Designing a minibinder against a pyrimidine reductase family protein

The target is a pyrimidine reductase family protein from Actinomycetota, possibly a single domain of it. The site combines an extended stretch near its N-terminus with a helix and adjoining loops from the middle of the chain.

Target sequence: MVDSRWITSELSTVIHSVQRPEASASPYRGSVHQLLPTFLNDANPIELVADAFRTPPANRPWVAVNMVASIDGAIEVEGRSGALGSPADRAMFHALREMPDVILAGAGTVRAENYGPVHLDANAQARRIARGQRPLPRLAVISGSARLDPTSRLFRNATQRPIVVTTESAPANAVAALRDVADVLIAGIDEVDLRDAFAQLRKQELTTLLCEGGPTLNNQLLADDLVDEWCQTISPILVGGTAARGAHGPAMGTANNLKLTRVVVDDDVLLLRYARES

The starting binder has 64 residues, with three strands and a helix: MSKNKPKLELRITLTKNGKTKTIIIPAYSKDDVRQLAELFLLGLPYIAKPDDDTEVIFEYREVA

The predicted pose of the binder on its target:
């Protein structure tokens, strides 16, 4: 095979640094404080998440989960997670979304939260390019039945082609409709095989993955021992009721242990990071 | 609606103080290469140090 030649772009240039522009103001106006691993007063969320998504395994992406819950463990109030949010949680969520190659969610969460295309500002996109990433992460949706609306906003206005992970048993007409608007990834027969799906993503050089839930998908990740990092916001409310936990499904048999690596606080909100030890 | 995989790659070579760093990004078209380069240049002032000249070379090629 003959190697293709490199062609130099007319945009190649020399930048003379006579005077640096001042740093752009952060869109987040509040302050977060890091308590662990070191105390930092008035820290910038973008800087705090810089060590997320460590070296991925050879055969799968590094997987981080990001979830919000009440003090008593509820992931929703009256069917919506938005009541648990805070300015600090949203700022850390947006900062974290800049980091992965792929944002992953279950179809139920995509519908309930009305997911649209991923948006990042120009500075975030430039930082991603400087890390060797595409300007925007790809969105991946787990749907064993492929029951997704191909005309929904998540597909129509995508700036990066979405990924749909489904099964061999999904209806052929549903899969065919999605192939027009997404890359369809088949993994598993009757249920999605997450190990196979993640191996396929890794082969495409998609090496970092942020899972935004829901609780059923989170439980599958735990059962397959696929979680390397868990980011947990604790909203300072008590809800009670029957809302699900951050992971919901069949019992595992053994617990997964992680190490506390970051504690951030803003007002009464705690933002925790637990990660797999190297 | 495009089903195409990336058919190009963009190489960004930064040189300052005699040291080089190379970044390779997948790209879908020559227009995509231009947009990637323009976005990178837009962000470059926040990366460059005050006392350094930075040479930026953008190169692209087709991938097999």
């Amino acid at each position: 095979m003959v190697d293709s030649r490199w062609i130099t772009s007319e945009l190649s240039t020399v930048i003379h640094s006579v005077q640096r522009p001042e740093a752009s103001a952060s869109p987040y106006r509040g302050s977060v404080h890091q308590l662990l691993p070191t105390f930092l007063n008035d820290a910038n969320p973008i800087e705090l998440v810089a060590d997320a998504f460590r070296t991925p395994p050879a055969n799968r992406p590094w997987v981080a989960v990001n979830m919000v819950a009440s003090i008593d463990g509820a992931i929703e109030v009256e069917g919506r997670s938005g009541a648990l949010g805070s300015p600090a949680d949203r700022a850390m969520f947006h900062a974290l979304r800049e980091m992965p190659d792929v944002i992953l969610a279950g179809a139920g969460t995509v519908r309930a939260e009305n997911y649209g295309p991923v948006h990042l500002d120009a500075n975030a996109q430039a930082r991603r390019i400087a890390r060797g990433q595409r300007p925007l992460p790809r969105l991946a949706v787990i749907s064993g039945s492929a029951r997704l609306d191909p005309t929904s906003r998540l597909f129509r206005n995508a700036t990066q082609r979405p990924i749909v992970v489904t099964t061999e048993s999904a209806p052929a007409n549903a899969v065919a409709a999605l192939r027009d608007v997404a890359d369809v990834l088949i993994a598993g027969i009757d249920e999605v095989d997450l190990r196979d799906a993640f191996a396929q993503l890794r082969k495409q050089e998609l090496t970092t993955l942020l899972c935004e839930g829901g609780p059923t998908l989170n439980n599958q990740l735990l059962a397959d021992d696929l979680v390397d990092e868990w980011c947990q916001t604790i909203s300072p409310i008590l809800v009670g009721g029957t809302a699900a936990r951050g992971a919901h499904g069949p019992a595992m048999g053994t617990a997964n242990n992680l190490k506390l690596t970051r504690v951030v606080v803003d007002d009464d909100v705690l933002l925790l990071r637990y990660a797999r030890e190297s | 609606m495009s089903k195409n995989k990336p058919k190009l790659e963009l190489r960004i070579t930064l040189t300052k103080n005699g040291k080089t760093k190379t970044i390779i990004i997948p790209a879908y078209s020559k227009d995509d290469v231009r947009q990637l380069a323009e976005l990178f240049l837009l962000g470059l002032p926040y990366i460059a140090k005050p006392d350094d000249d930075t040479e930026v070379i953008f190169e692209y090629r087709e991938v097999a």

All structures here are computed, and each binding outcome is a prediction drawn from the modelled interface, not a measurement. Each round makes substitutions in the binder and compares the variant with the parent sequence, the best design so far.

Round 1. Binder S2 grazes target R161 and N4 has no stable partner, while I23 and I25, in the second strand, lie against target I129, A130, G132 and Q133. What is the expected affinity change for S2→D + N4→F + I23→Q + I25→Q? Prediction: an increase. F4 settles against target A158, Q160 and R161. Q23 hydrogen-bonds to the target backbone at I129, and Q25 to the Q133 backbone and to R134, although binder D32 loses its salt bridge to R134. Amides plausibly suit this exposed backbone, but the substitutions share the credit. The variant becomes the parent sequence.

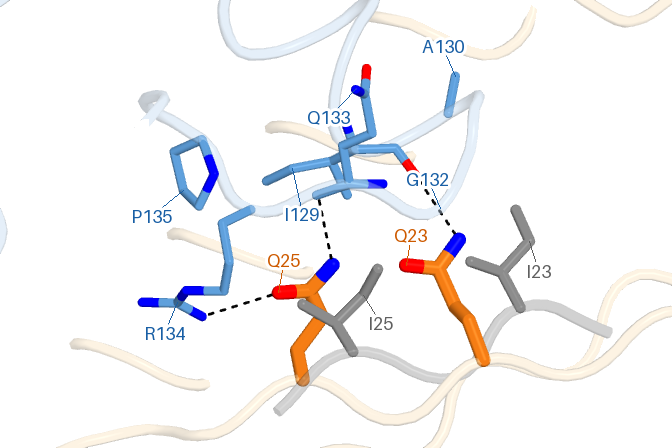
I23→Q and I25→Q beside target I129, A130 and G132 to P135, with old side chains gray, new ones orange and target residues blue. In every panel, a dashed line is a polar contact in that particular model; the description keeps to bonds found in a majority of the models.

Round 2. Binder P26 rests against target R134 and hydrogen-bonds to it through the backbone; E62 has no lasting contact. Is the target predicted to be bound less tightly after P26→G + E62→R? Prediction: no, about equally tightly. Glycine keeps the backbone bond and R62 finds no partner, suggesting that the proline ring adds little. The parent sequence stays.

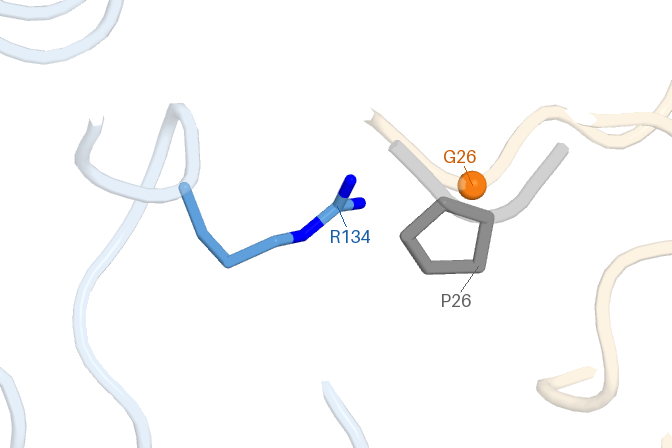
P26→G beside target R134.

Round 3. Binder loop residue A48 brushes target V18, and E55, in the third strand, lies against target V14. Is A48→T + E55→Q expected to be affinity-enhancing, affinity-reducing or neutral? Prediction: affinity-enhancing. T48 also brushes target R20, Q55 stays on V14, and binder L39 gains contact with target A122. These small differences do not clearly explain the gain. Both substitutions enter the parent sequence.

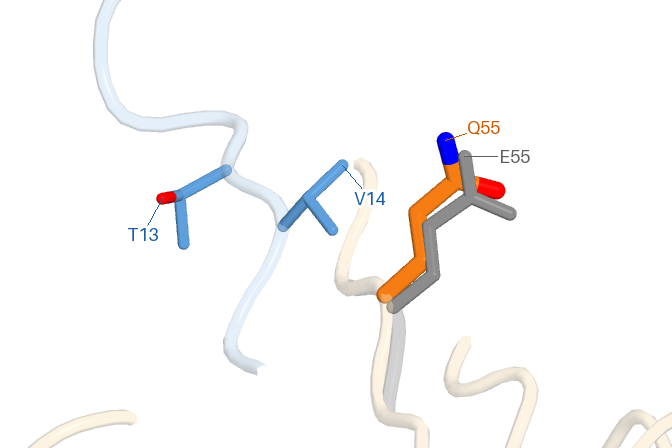
E55→Q beside target T13 and V14.

Round 4. In the binder helix, D32 has no stable partner and L42 sits against target A122 and A126. Would you expect D32→Y + L42→M to push affinity up or down? Prediction: neither direction, it seems. Y32 only skims target R134, P135 and Q160, while methionine covers the same alanines as leucine, probably an even hydrophobic exchange. Neither is kept.

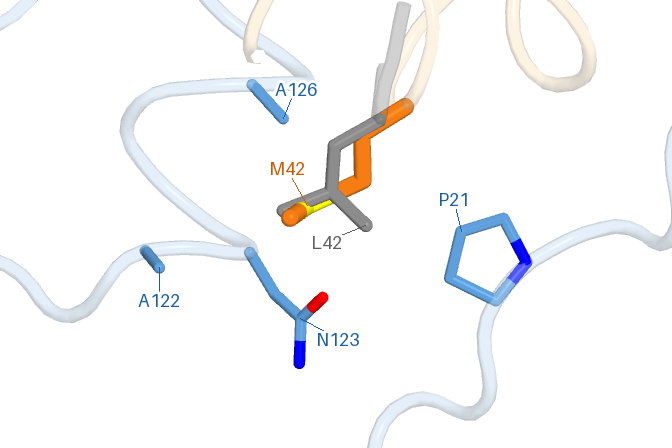
L42→M beside target P21, A122, N123 and A126.

Round 5. Binder F4 leans on target A158, Q160 and R161, and E59, in the third strand, runs along target W6, I7 and T8. What affinity change is expected from F4→N + E59→S? Prediction: a decrease. N4 leaves the target loop. S59 hydrogen-bonds to T8 but no longer reaches I7, and the backbone pairing of binder T54 with target I15 is lost. Either substitution could be responsible, and the parent sequence stands.

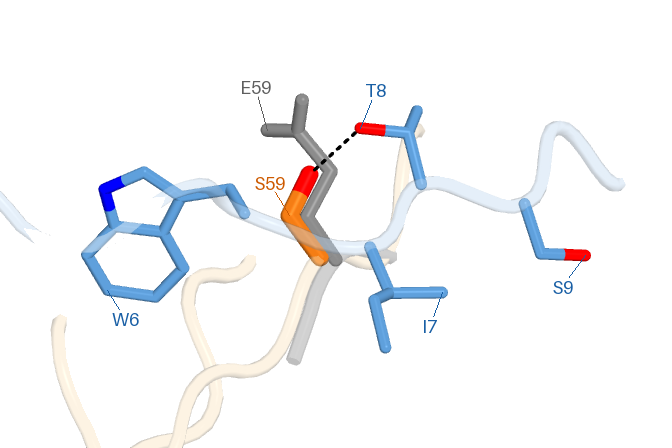
E59→S beside target W6, I7, T8 and S9.

Round 6. Binder helix residue E38 grazes target L11, and E59 again starts along target W6 to T8. Does modelled binding loosen after E38→W + E59→S? Prediction: yes, the target is bound less tightly. W38 reaches target A122 and S59 bonds to T8, but binder T54 and V56 lose their backbone pairing with target I15 and T13. Both serine variants fray this pairing, which casts suspicion on S59 without isolating it. The variant is dropped.

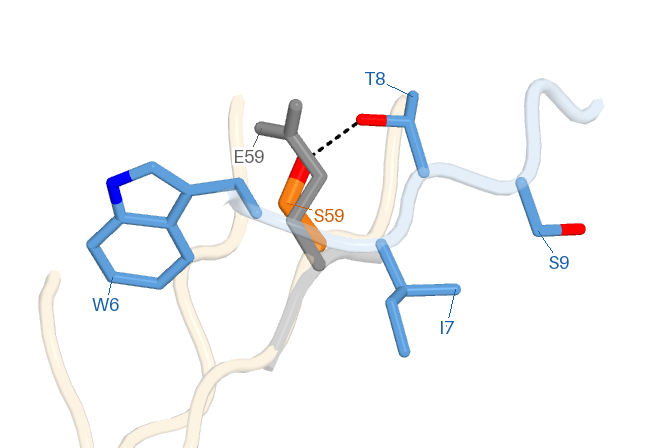
E59→S with target residues W6 to S9.

Round 7. Binder L42 covers target A122 and A126, while I57, in the third strand, lightly meets target T8 and S12. Classify the predicted effect of L42→W + I57→T as enhancing, reducing or neutral. Prediction: strongly affinity-reducing. W42 hydrogen-bonds to target N123, but both it and binder L39 lose A122, and T57 brushes only S12. Tryptophan may be too bulky where leucine and methionine fit, though threonine could also contribute. Neither is retained.

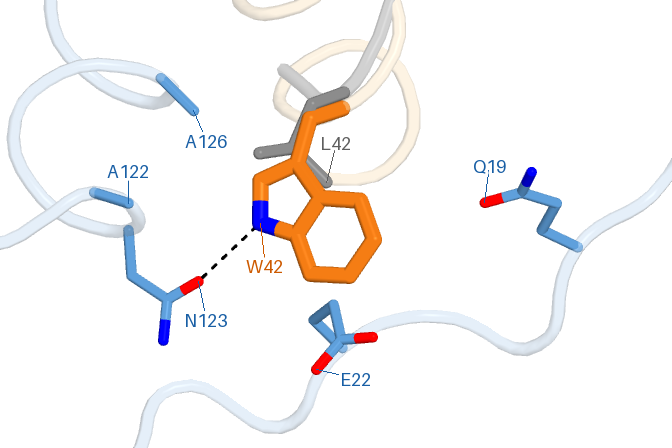
L42→W beside target Q19, E22, A122, N123 and A126.

Round 8. Binder F4 meets target A158, Q160 and R161, L36 meets target P135, Q55 meets target V14, and Y60 pairs with the target backbone at I7. Which way should F4→H + L36→N + Q55→D + Y60→W move predicted affinity? Prediction: down, sharply. D55 and W60 preserve the old contacts, but H4 merely grazes R161 and N36 shifts to target I129. A salt bridge from binder D2 to R161 disappears, as do the hydrogen bonds from binder Q25 and P26 to target R134. Losing these polar anchors may explain the fall. The parent sequence is unchanged.

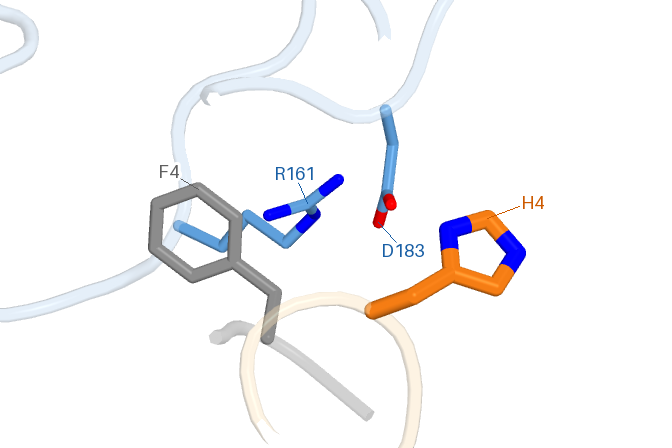
F4→H near target R161 and D183, with the old binder laid onto the new pose.

Round 9. In the binder's first strand, L10 brushes target W6 and R11 lies against it; I47 contacts target A130, and Y60 pairs with target I7. What is the expected affinity change for L10→F + R11→A + I47→L + Y60→R? Prediction: a large decrease. The binder shifts position. L47 keeps A130, but F10 and A11 lose W6, as do binder E9 and I24, and R60 no longer pairs with I7. Disruption around target W6 and I7 is the likely cost. The variant is set aside.

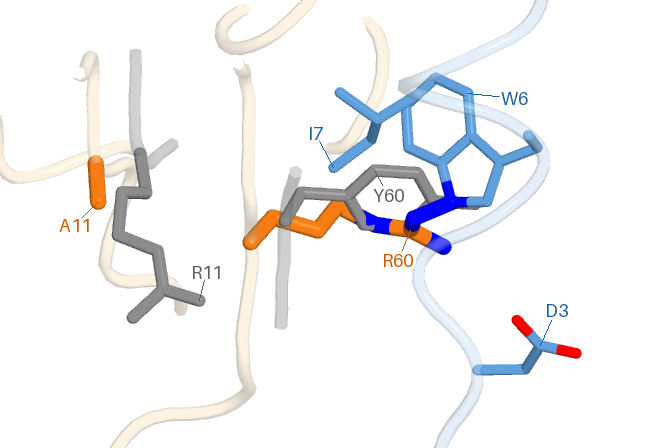
Y60→R and R11→A beside target D3, W6 and I7.

Round 10. Binder helix residue F40 lies against target I129 and A130, and loop residue P50 skims target H16 to V18. Will predicted binding be weaker after F40→I + P50→L? Prediction: yes, far weaker. The variant cannot be placed reliably on the target, so its contacts offer no explanation. Losing the broad aromatic face or the proline's stiffening of the loop might matter. The parent sequence remains.

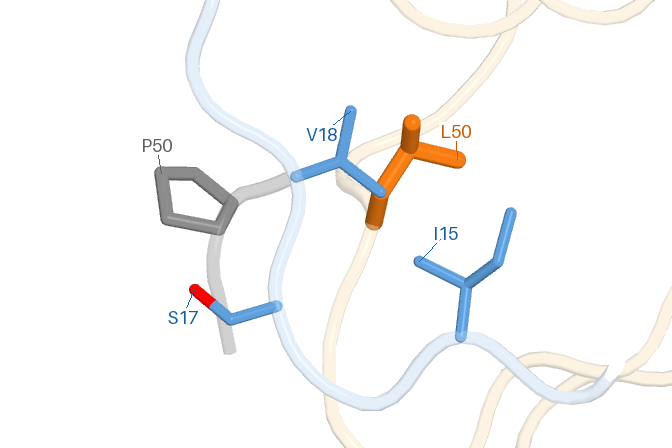
P50→L near target I15, S17 and V18, with the variant laid onto the earlier design's pose.

Round 11. Binder F4 contacts target A158, Q160 and R161, and P45 lies along target V18 to P21; R34 grazes target L11, and E62 grazes target V2 and D3. Is F4→E + R34→A + P45→A + E62→A predicted to enhance affinity, reduce it or be neutral? Prediction: neutral. E4 disengages and A45 makes only light contact, while A34 and A62 graze the same partners as before. Binder I12, Q25 and L36 gain target I129 as L39 loses it, perhaps compensating. F4 therefore seems dispensable in some settings. Nothing is carried forward.

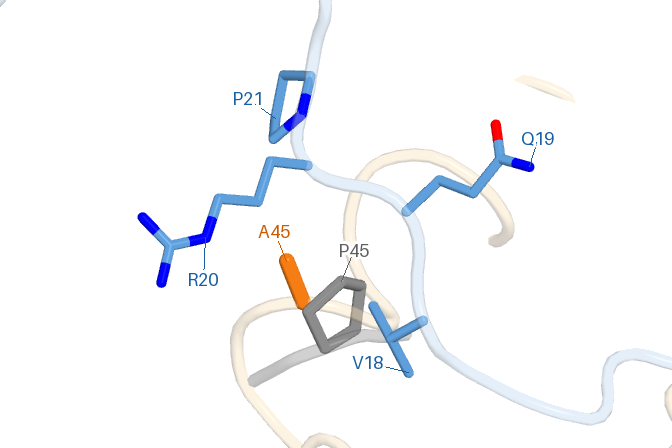
P45→A beside target V18, Q19, R20 and P21.

Round 12. Binder loop residue K3 brushes target R156 and A158, and helix residue L36 rests on target P135. In your opinion, does K3→E + L36→M send modelled affinity up or down? Prediction: down, by a lot. M36 keeps P135 and adds target I129, but E3 loses contact. As in round 8, which also replaces L36, binder D2 loses its salt bridge to target R161 and Q25 its hydrogen bond to target R134. Those losses probably outweigh the added packing. Both substitutions are discarded.

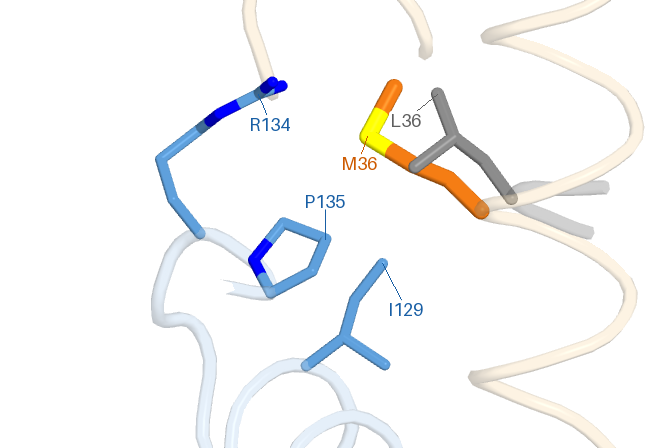
L36→M beside target I129, R134 and P135.

Round 13. Binder D2 forms a salt bridge with target R161, and E59 lies along target W6 to T8. How is affinity expected to change with D2→Y + E59→Y? Prediction: a large decrease. Y2 cannot supply the negative charge and loses contact, while Y59 moves to target S4. The binder shifts, and its E9 and R11 leave target W6. Disturbing two separate parts of the interface probably explains the drop. The parent sequence stays.

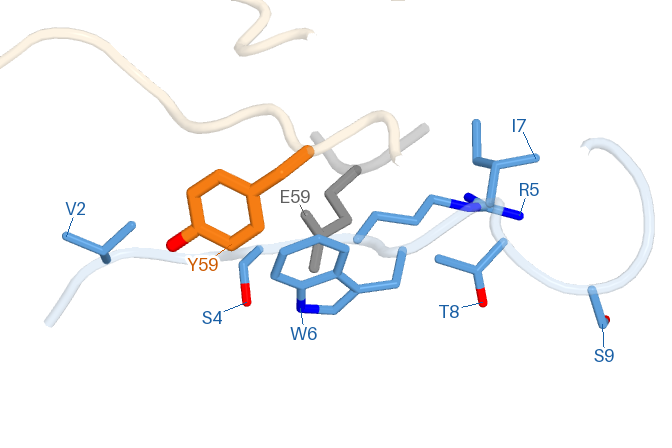
E59→Y beside target V2 and S4 to S9.

Round 14. Binder E38 grazes target L11, and I57 grazes target T8 and S12. Is the target expected to be held less tightly after E38→V + I57→L? Prediction: no, about as tightly. Both replacements keep the same faint contacts, though binder E59 loses T8. These positions seem peripheral enough to tolerate modest aliphatic side chains. Neither is adopted.

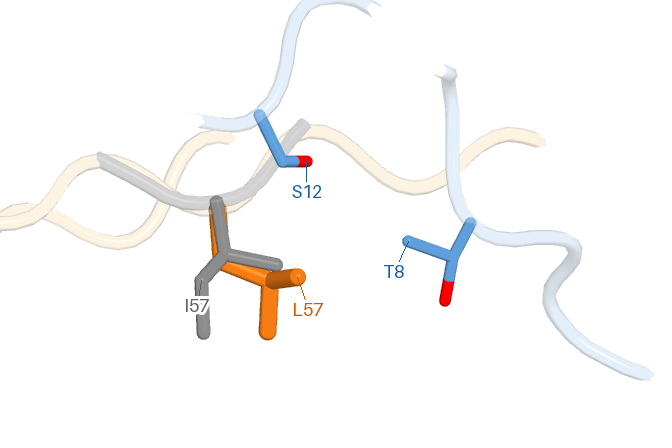
I57→L beside target T8 and S12.

Round 15. Neither D32, in the binder helix, nor D51, in the following loop, has a lasting target contact. Classify D32→Y + D51→S by its predicted effect on affinity. Prediction: affinity-enhancing. Y32 skims target R134, P135 and Q160, S51 has no partner, and binder Y46 gains a hydrogen bond to target R127. Since Y32 brings no predicted gain alongside M42 in round 4, serine or the combination may be what helps. This becomes the parent sequence.

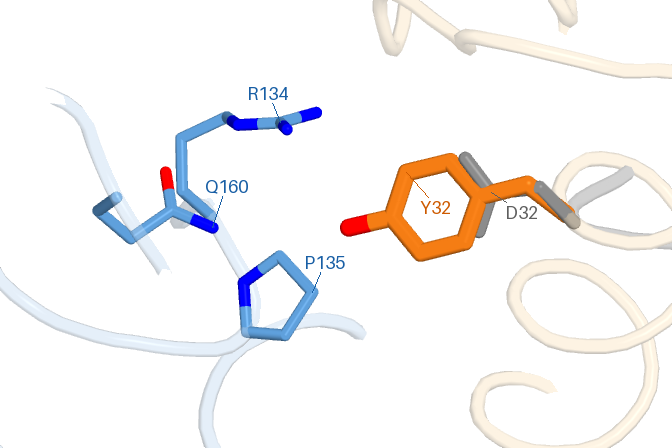
D32→Y beside target R134, P135 and Q160.

Round 16. Binder R11 lies against target W6, and Y60 both rests on target I7 and pairs with its backbone. Do you expect R11→V + Y60→I to raise or lower affinity? Prediction: lower it. V11 loses W6, as do binder E9 and I24, and I60 only brushes target I7 to S9. The pairing of binder T54 with target I15 also goes. This echoes round 9, suggesting that long R11, aromatic Y60 or both help seat the binder. The variant is dropped.

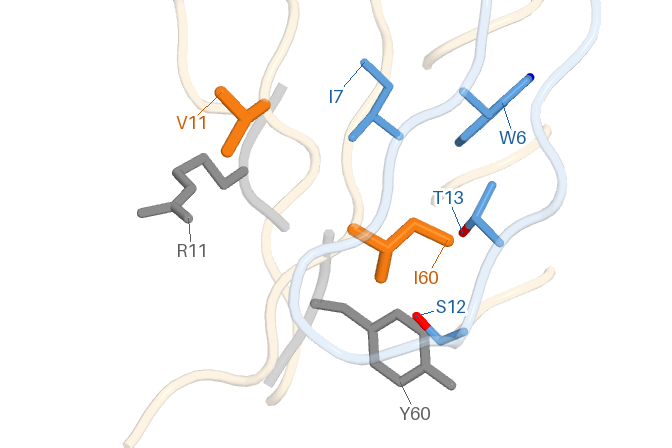
Y60→I and R11→V beside target W6, I7, S12 and T13.

Round 17. Binder F4 lies against target A158, Q160 and R161, while Y32 skims target R134, P135 and Q160. What is the expected affinity change for F4→Y + Y32→T? Prediction: a decrease. Y4 keeps A158 and R161 but loses Q160, and T32 loses contact altogether. Thinner coverage around Q160 may be the cause, though neither substitution is tested alone. The parent sequence stands.

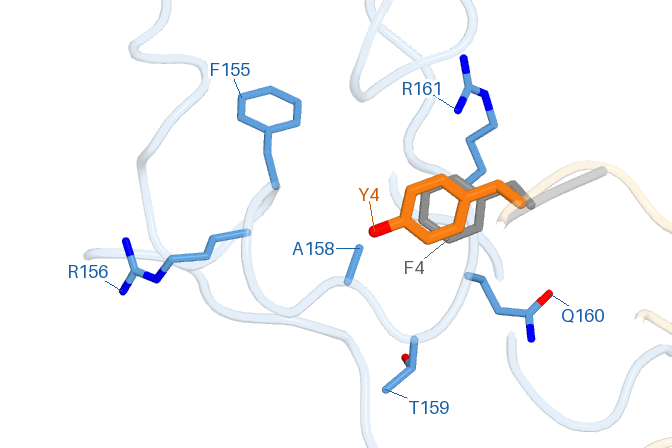
F4→Y beside target F155, R156 and A158 to R161.

The best design comes from round 15 and is predicted to bind far better than the start, through a confidently modelled interface. It carries S2→D + N4→F + I23→Q + I25→Q + D32→Y + A48→T + D51→S + E55→Q.

Final sequence: MDKFKPKLELRITLTKNGKTKTQIQPAYSKDYVRQLAELFLLGLPYITKPSDDTQVIFEYREVA

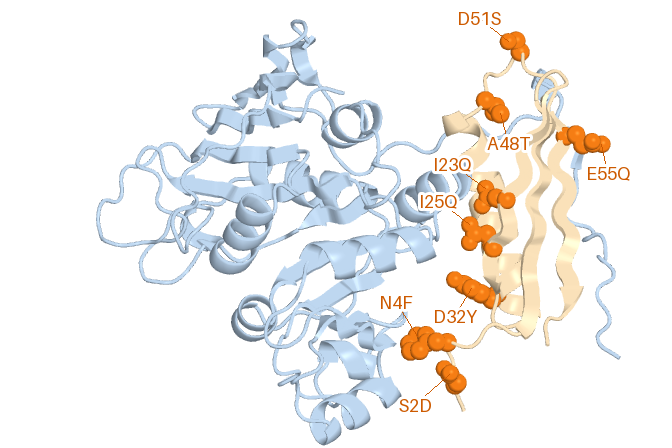
The final complex, with the target pale blue, the binder pale orange and side chains that differ from the start as orange spheres.

The predictions favor a binder strand whose backbone, at T54, V56, F58 and Y60, pairs with target I15, T13, S9 and I7. They favor an aromatic residue at binder position 60, glutamate at 59, and E9, R11 and I24 around target W6. On the binder helix, hydrophobic L36, L39, F40, L42 and I47 cover target A122, A126, I129, A130 and P135, with leucine or methionine fitting position 42, while Y46 bonds to target R127. At the edge, the predictions favor glutamines at binder positions 23 and 25 for the target backbone and R134, and an acid at 2 for target R161. Phenylalanine at binder position 4 appears useful but not essential.

Because substitutions come in groups, the cautions are inferences. The predictions disfavor variants that fray the strand pairing, uncover target W6, break the bonds to target R134 and R161, put tryptophan at binder position 42, or replace binder F40 and P50 together. A new contact elsewhere seldom appears to repay such losses.